The target is a FabA-like domain protein from Spirochaetales, possibly one domain of a longer chain. The site for this nanobody combined an aromatic helical surface with a neighbouring strand whose backbone was open to hydrogen bonding.

Target sequence: MESETIRENLPQRIERDALIDLLPHKGKMFLLSRVTQHDTEAHTITSEYDITPECIFYEAASDGVPTWAGFEFMAQGISALTGITNKTLGRYPRPGFILSVSKFKAAVPYLKSGTTIVMKIKEDYRAEMTYSYNCELFASASDGEPAVSSTITVMETEDIMNLFKDE

Starting nanobody: QWQLVESGGGLVQAGGSLRLSCTASGFTSSIVIMGWYRQTAGNEREWVAFIFNGGDTIYADSVKGRFTISRDNAKNTVYLQMNSLKPEDTAVYYCAAFAGLRGLYSWGQGTPVTVSS

Predicted structure:
């Protein structure tokens, strides 16, 4: 019936309830509280997550989340950018998966409960169906240095039967 | 679907070494991160070491310099070389794997390690 979606202009600040419809993650695996800035032409996004003991990665002994899990918070920032881009351009969602996480660095072992972490994502390059992103995670909005940084490479494909992951 | 099989646990004297391995099967996609948790009686699981498919590693402070994690991406296998073992390292060690943006993860059955003083 309909072969494409309607273009939408999304606000810069997008709260959790509106983000749920843009991402495939559900329940405790949904690790975004909001988007505060996006630029679909420059391929950048800033997202935030309010750490609470309900986080799937939460550890009571440290009262926080280990920074190795930072790759998933940053990956969900990428998913939000992709979802916003598709809505803005009137495109159907395209399935994707992580090919690699490289140059991973963590300056601290834990991110404390009761804080809001900030993910800043910028596309580095793209080649065919492969997209590379420079990702930074800040322990607070006022920090000048990232607590976690990495390069995350994802693959998008129109042929869902060739994906490594089920859809 | 996902199966994680740990091996290499056992009884060892303090100061000794053990090498754990974990093989993941049943996957149709790349495993982004693999690693190890451990759990002592009456406590929550704590992470020990993780390795990304790009080769970067991260260690808990309590094991830095004593434990080394490595992986064989072609076999979806992760190894934990545990040196200079202490009685405090006594725990059940669990393998964990995560497969990317969908947040798929799994845990193994665990392999017990006992370090005697």
């Amino acid at each position: 019936m309909e072969s494409e979606t309607i273009r939408e202009n999304l606000p810069q600040r997008i709260e959790r309830d509106a983000l749920i419809d843009l991402l495939p993650h559900k329940g405790k695996m949904f690790l975004l509280s909001r988007v505060t800035q996006h630029d679909t032409e420059a391929h950048t996004i800033t997202s935030e997550y309010d750490i609470t003991p309900e986080c799937i990665f939460y550890e009571a002994a440290s009262d926080g989340v280990p920074t190795w899990a930072g790759f998933e918070f940053m990956a969900q920032g990428i998913s939000a950018l992709t979802g916003i881009t598709n809505k803005t351009l009137g495109r159907y969602p395209r399935p994707g998966f992580i090919l690699s996480v490289s140059k991973f660095k963590a300056a601290v072992p834990y991110l404390k409960s009761g804080t809001t972490i900030v993910m800043k994502i910028k596309e580095d390059y793209r080649a065919e169906m492969t997209y590379s992103y420079n990702c930074e995670l800040f322990a607070s909005a006022s920090d000048g240095e990232p607590a976690v940084s990495s390069t995350i490479t994802v693959m998008e494909t129109e042929d869902i039967m060739n994906l490594f992951k089920d859809e | 679907q996902w199966q994680l099989v740990e091996s290499g646990g056992g009884l060892v004297q303090a100061g000794g070494s053990l090498r754990l391995s974990c093989t993941a099967s049943g996957f149709t996609s790349s495993i982004v991160i693999m690693g190890w948790y451990r759990q002592t009686a009456g406590n929550e699981r704590e992470w020990v070491a993780f390795i990304f498919n790009g080769g970067d590693t991260i260690y808990a402070d309590s094991v830095k310099g004593r434990f080394t994690i490595s992986r064989d991406n072609a076999k979806n296998t992760v190894y934990l070389q545990m040196n200079s073992l202490k009685p405090e390292d006594t725990a059940v060690y669990y393998c964990a794997a995560f497969a990317g943006l969908r947040g798929l993860y799994s845990w193994g059955q665990g392999t017990p390690v006992t370090v005697s003083s």

All structures and binding changes here were computed, not measured. Numbering is sequential along each chain and follows no antibody scheme.

Initially, binder V32, I33, F52, F98 and their neighbours covered target W68 and F71. In CDR2, N53 and D56 hydrogen-bonded to the target backbone between L99 and F104, while L101 of CDR3 lay against target A75, F97 and I98.

## Round 1: S29P

S29P in CDR1 came out ahead in the prediction and was kept. Both serine and proline rested on target F164, so the contacts offered no explanation, though proline may have helped by restricting the loop backbone.

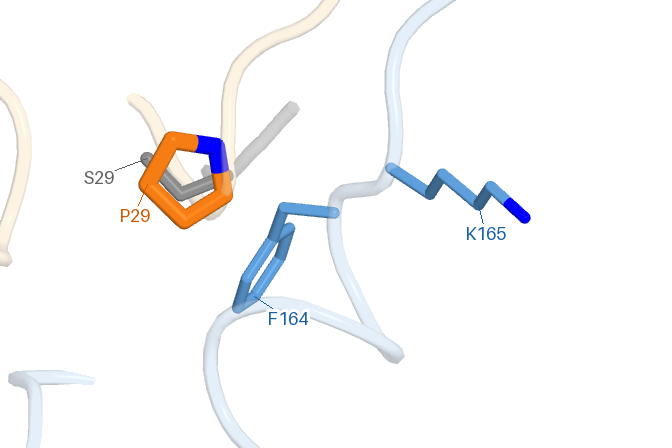
S29P near target F164 and K165, with the old side chain gray, the new one orange and target residues blue. Throughout, dashed lines are the polar contacts of just the one model drawn; a bond that most other predictions lack is treated as absent in the text.

## Round 2: P29E

P29E was disfavored by the calculation, so proline stayed. Glutamate still met target F164, but a charge probably suited that ring poorly. Binder G100 also lost its backbone hydrogen bond to target I98, although binder L101 gained contacts.

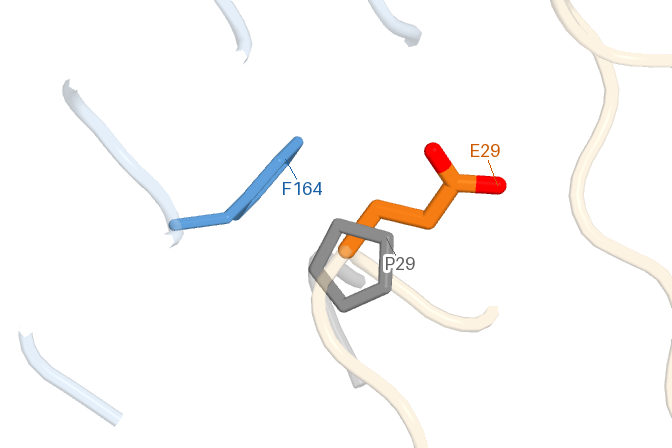
P29E beside target F164.

## Round 3: T28I

Predicted binding was essentially unchanged by T28I, which was not kept. This CDR1 threonine only grazed target F164, and isoleucine found no lasting partner, leaving its hydrophobic surface little to do.

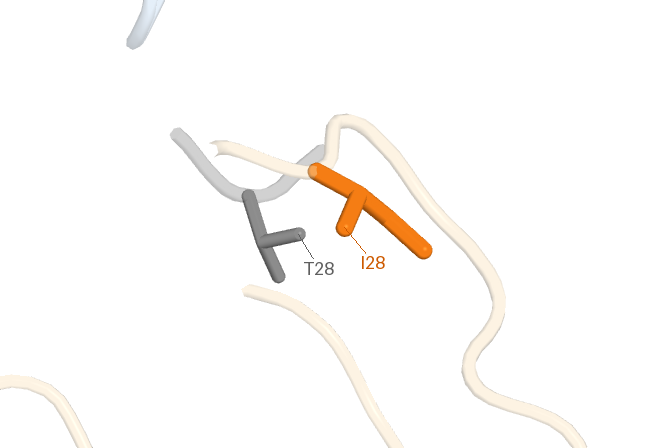
T28I, with no target residue near enough to draw.

## Round 4: S30T/V32E/N53D/G103A

S30T/V32E/N53D/G103A was predicted to destabilize the complex severely, and the nanobody could not be placed reliably. Binder V32 had touched hydrophobic target F71, I98 and V101, while binder S30 and N53 had bonded to the strand backbone. Burying carboxylates there could be costly, but no single replacement could be blamed.

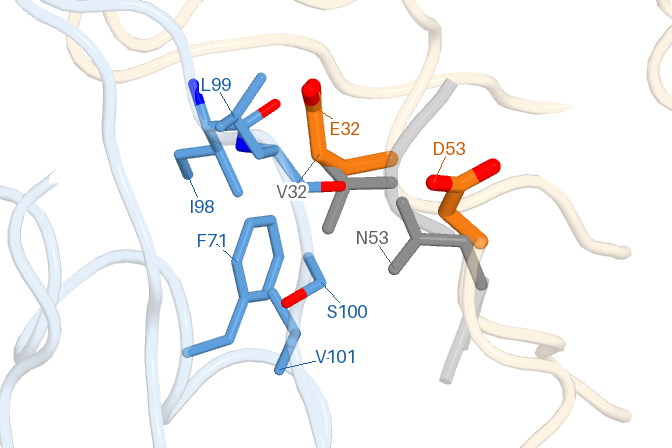
V32E and N53D with target F71 and I98 through V101.

## Round 5: P29F/I33V/N53S/Y105N

P29F/I33V/N53S/Y105N came out far behind in the prediction. The nanobody shifted, taking its V32 off the hydrophobic patch. Binder position 29 lost target F164, position 33 lost target W68, and position 105 lost target M29 and I56. The new serine bonded to target I98 and L99 instead of L99 and V101, suggesting slippage along the strand.

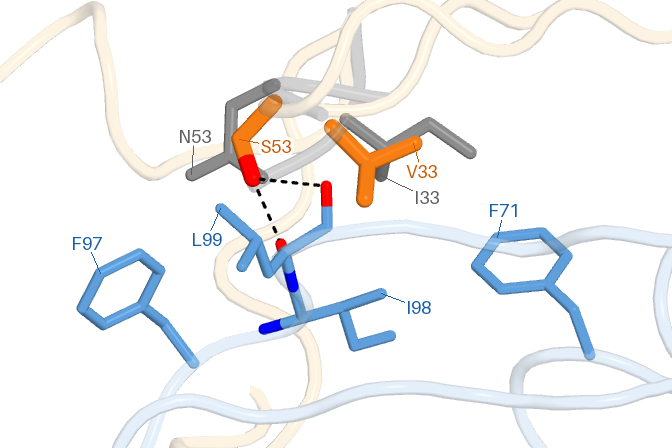
N53S and I33V near target F71, F97, I98 and L99, with the old binder laid onto the new pose.

## Round 6: F52T

The calculation was indifferent to F52T in CDR2, and phenylalanine stayed. Threonine gave up target F71 but still touched V101 and F104, adding a hydrogen bond to the V101 backbone. That bond and new contacts elsewhere may have offset the missing ring.

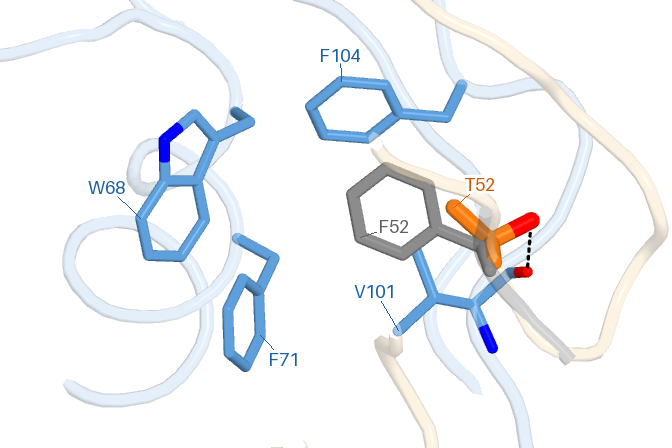
F52T among target W68, F71, V101 and F104.

## Round 7: R102I

R102I in CDR3 reduced predicted binding. Arginine had leaned on P24 in a target loop, whereas isoleucine merely brushed target E72, Q76 and S79. A branched hydrocarbon was probably a poor match for those polar neighbours.

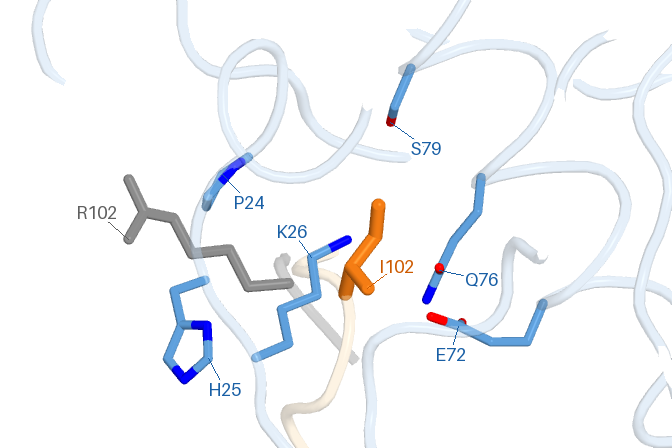
R102I with target P24, E72, Q76 and S79.

## Round 8: F98L

The calculation strongly disfavored F98L. The CDR3 phenylalanine had spanned target F57, W68 and F71, and leucine reached only F71. Hydrophobicity alone seemed insufficient where a broad, flat ring could engage the aromatic cluster.

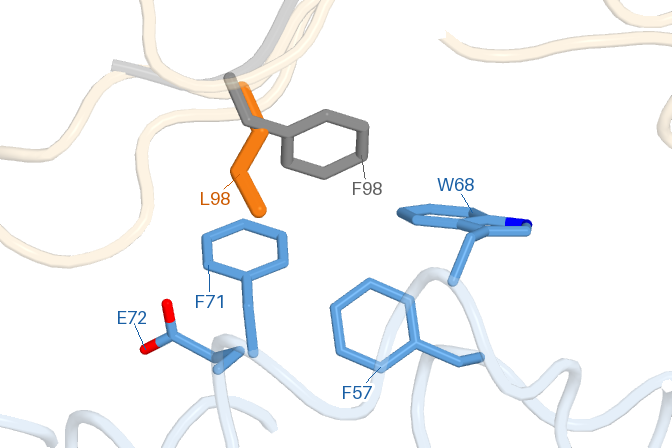
F98L beside target F57, W68 and F71.

## Round 9: P29F

On its own, P29F fell behind the best design so far in the prediction. Position 29 left target F164, the nanobody moved, and binder V32 lost target F71, I98 and V101. New bonds from binder T28 to target L163 apparently did not compensate. This replacement could therefore account for the shift in round 5, though not the whole loss.

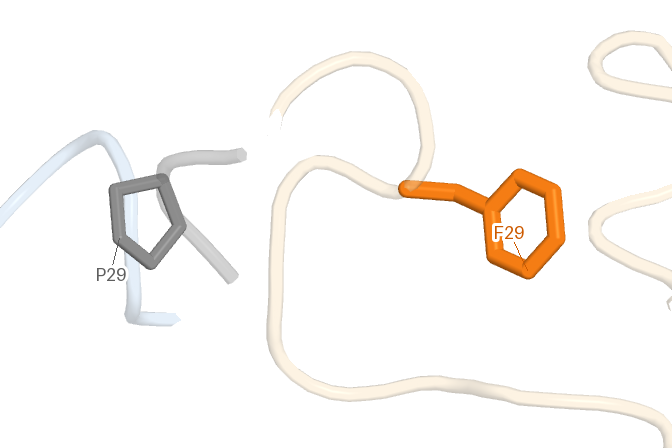
P29F, with the old binder laid onto the new pose and no target residue near enough to draw.

## Round 10: P29F/F52I/N53T/D56F

Predicted binding was sharply reduced by P29F/F52I/N53T/D56F, and no dependable pose emerged. Besides repeating the unfavorable P29F, it changed the CDR2 side chains lining the target strand. Phenylalanine could not reproduce the hydrogen bonds of binder D56 to target K103 and F104, which may have contributed.

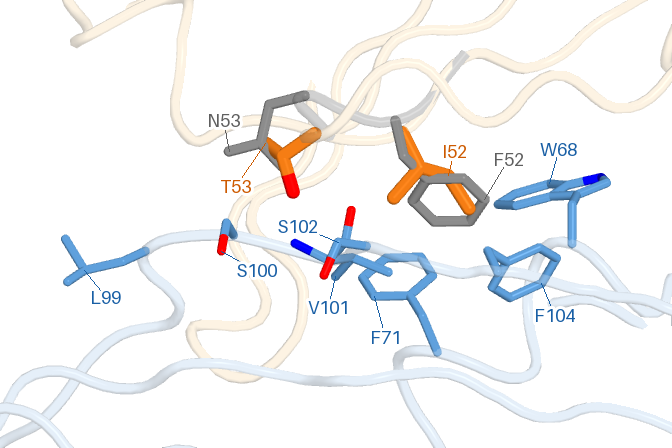
N53T and F52I laid onto the earlier pose, near target F71, L99, V101 and F104.

## Round 11: P29S/I58N/F98W/R102Y

P29S/I58N/F98W/R102Y was heavily disfavored by the calculation. Binder S29 and W98 kept their predecessors' partners, and Y102 even added contacts with target H25, P95 and G96. The evident loss was between binder position 58 and target W68, but its cost could not be separated from possible crowding by the larger rings.

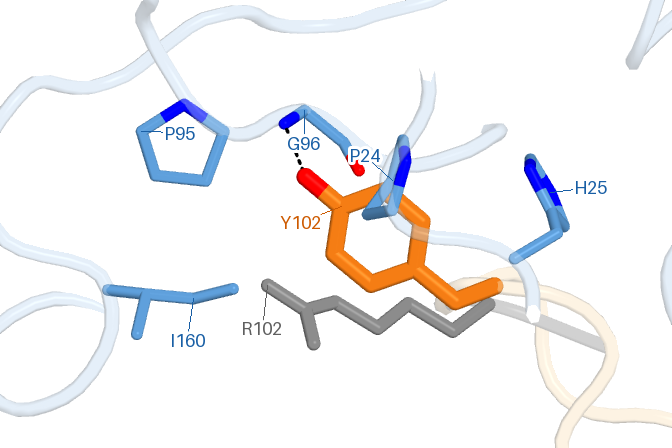
R102Y with target P24, H25, P95 and G96.

## Round 12: N53M

N53M was predicted to destabilize the complex greatly. Methionine touched target L99 but could not replace asparagine's hydrogen bonds to the L99 and V101 backbone. Neighbouring binder G54 also lost its bond to target V101. The amide appeared to hold this turn of CDR2 against the strand.

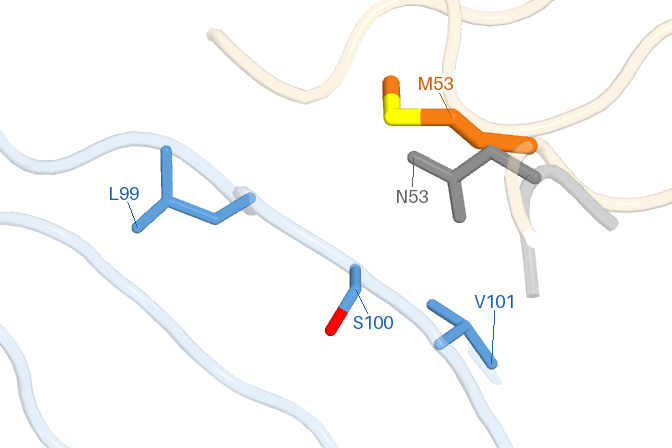
N53M against target L99, S100 and V101.

## Round 13: G103A

G103A in CDR3 came out behind in the prediction. Alanine pressed against target M29 and E72, which glycine had hardly reached, so lost contact was not the explanation. The loop may have needed glycine's small size or backbone freedom.

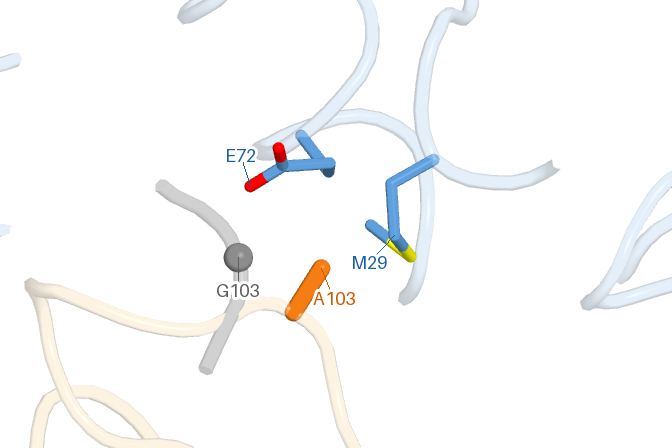
G103A beside target M29 and E72.

## Round 14: P29S/I33V/R102G/L104P

Predicted binding improved with P29S/I33V/R102G/L104P, which became the best design so far. Binder position 102 left target P24, and the backbones of binder G102 and L101 now bonded to target E72, with L101 also engaging target H25. Binder S29 and P104 had no stable partners, and V33 kept target F71 but lost W68. Glycine and proline may have reshaped CDR3 to present its backbone to the carboxylate, although no replacement was tested alone.

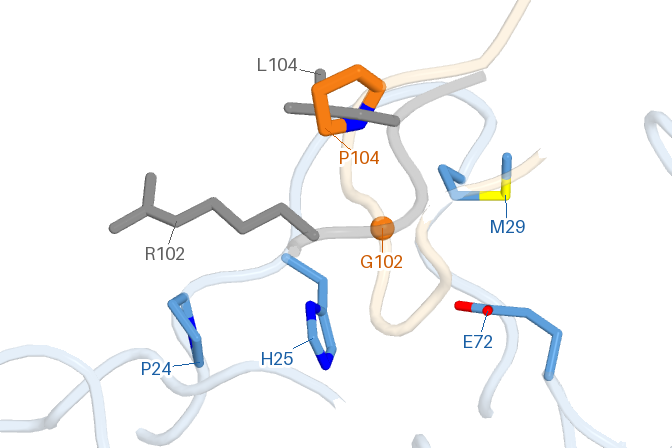
R102G and L104P near target P24, H25, M29 and E72.

## Round 15: Y105S

Y105S left predicted binding about the same and was not adopted. Serine lost the CDR3 tyrosine's contacts with target M29 and I56, and binder F98 lost target F57. Either these mattered little, or new packing on target S100 and Q76 compensated.

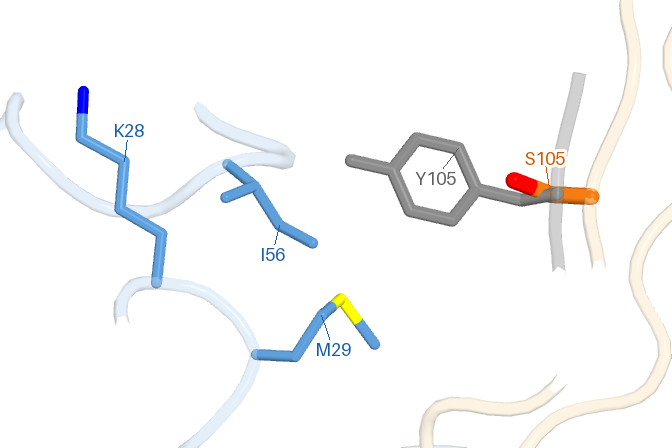
Y105S with target K28, M29 and I56.

## Round 16: G54Y/D56V/L101S/G102F

G54Y/D56V/L101S/G102F fell far behind in the prediction, leaving the binding geometry uncertain. Binder G54 and D56 had bonded to the target backbone, while L101 and G102 had held target E72. Enlarging both glycines while removing a carboxylate and a well-packed leucine plausibly disturbed CDR2 and CDR3 together.

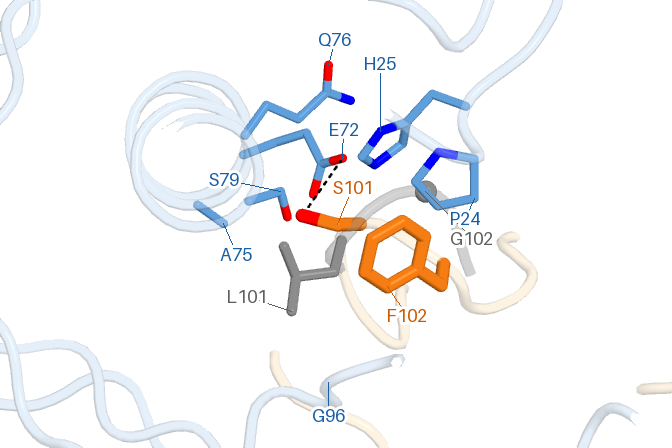
L101S and G102F with target H25, E72, A75 and Q76.

## Round 17: G102V

G102V was predicted to destabilize the complex. Valine only skimmed target P24 and H25 and lost the backbone bond to E72, while binder L101 lost its bond to target H25. As with isoleucine earlier, branching close to the backbone seemed to suit this position poorly.

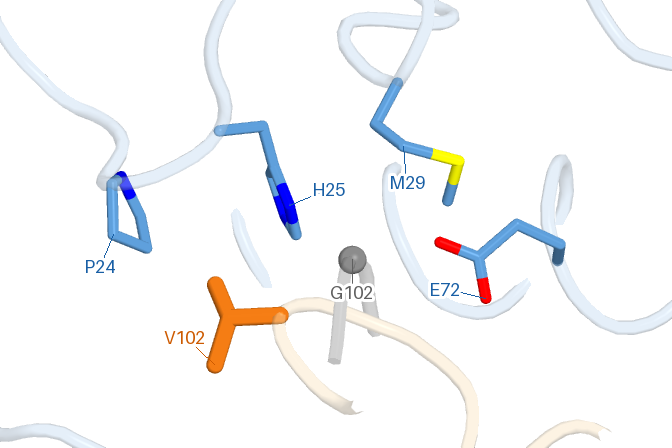
G102V near target P24, H25 and E72.

## Round 18: M34T

The calculation favored M34T in CDR1, and it was kept. Neither side chain made sustained contact with the target, yet binder F27, V33 and Y37 gained contacts with target F164, W68 and E59, respectively. The effect was presumably indirect, perhaps through packing beneath the loop.

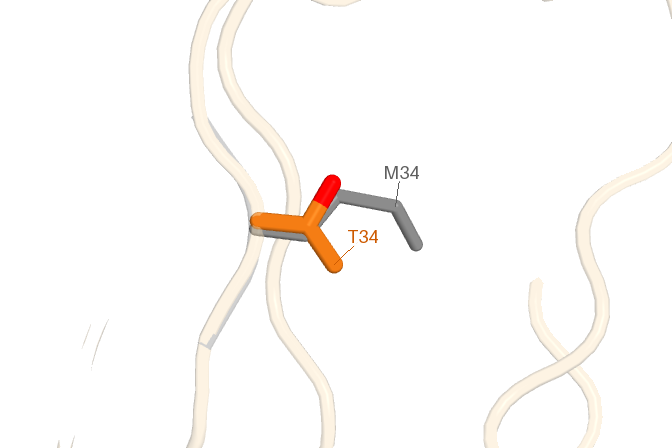
M34T, with no target residue close enough to show.

## What the predictions favor

The best design overall was I33V/M34T/R102G/L104P, with position 29 back to serine. It came out far ahead of the start in the prediction, with a confidently modelled interface.

Final nanobody: QWQLVESGGGLVQAGGSLRLSCTASGFTSSIVVTGWYRQTAGNEREWVAFIFNGGDTIYADSVKGRFTISRDNAKNTVYLQMNSLKPEDTAVYYCAAFAGLGGPYSWGQGTPVTVSS

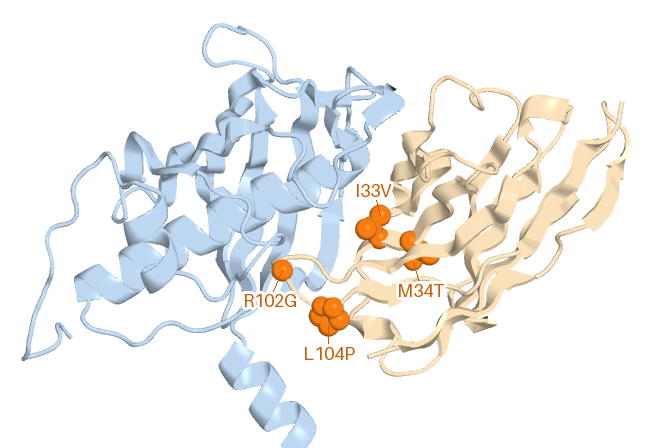
The final complex, with the target pale blue, the binder pale orange and side chains that differ from the start as orange spheres.

The predictions favor a hydrophobic cover over target W68 and F71, supplied by binder V32, V33, Y37, W47, F50 and I58, with phenylalanine at 98. Along the target strand they favor hydrogen-bonding side chains, clearly asparagine at binder 53 and probably aspartate at 56. In CDR3, they favor L101 against target A75, F97 and I98, followed by glycines at 102 and 103, with the loop backbone meeting target H25 and E72.

Binder positions 28, 52 and 105 each tolerated a replacement, and threonine at 34 helped without steadily touching the target. The changes to avoid in the binder are glutamate or phenylalanine at 29, a hydrophobic residue at 53, loss of the ring at 98, valine or isoleucine at 102, and added bulk at 103.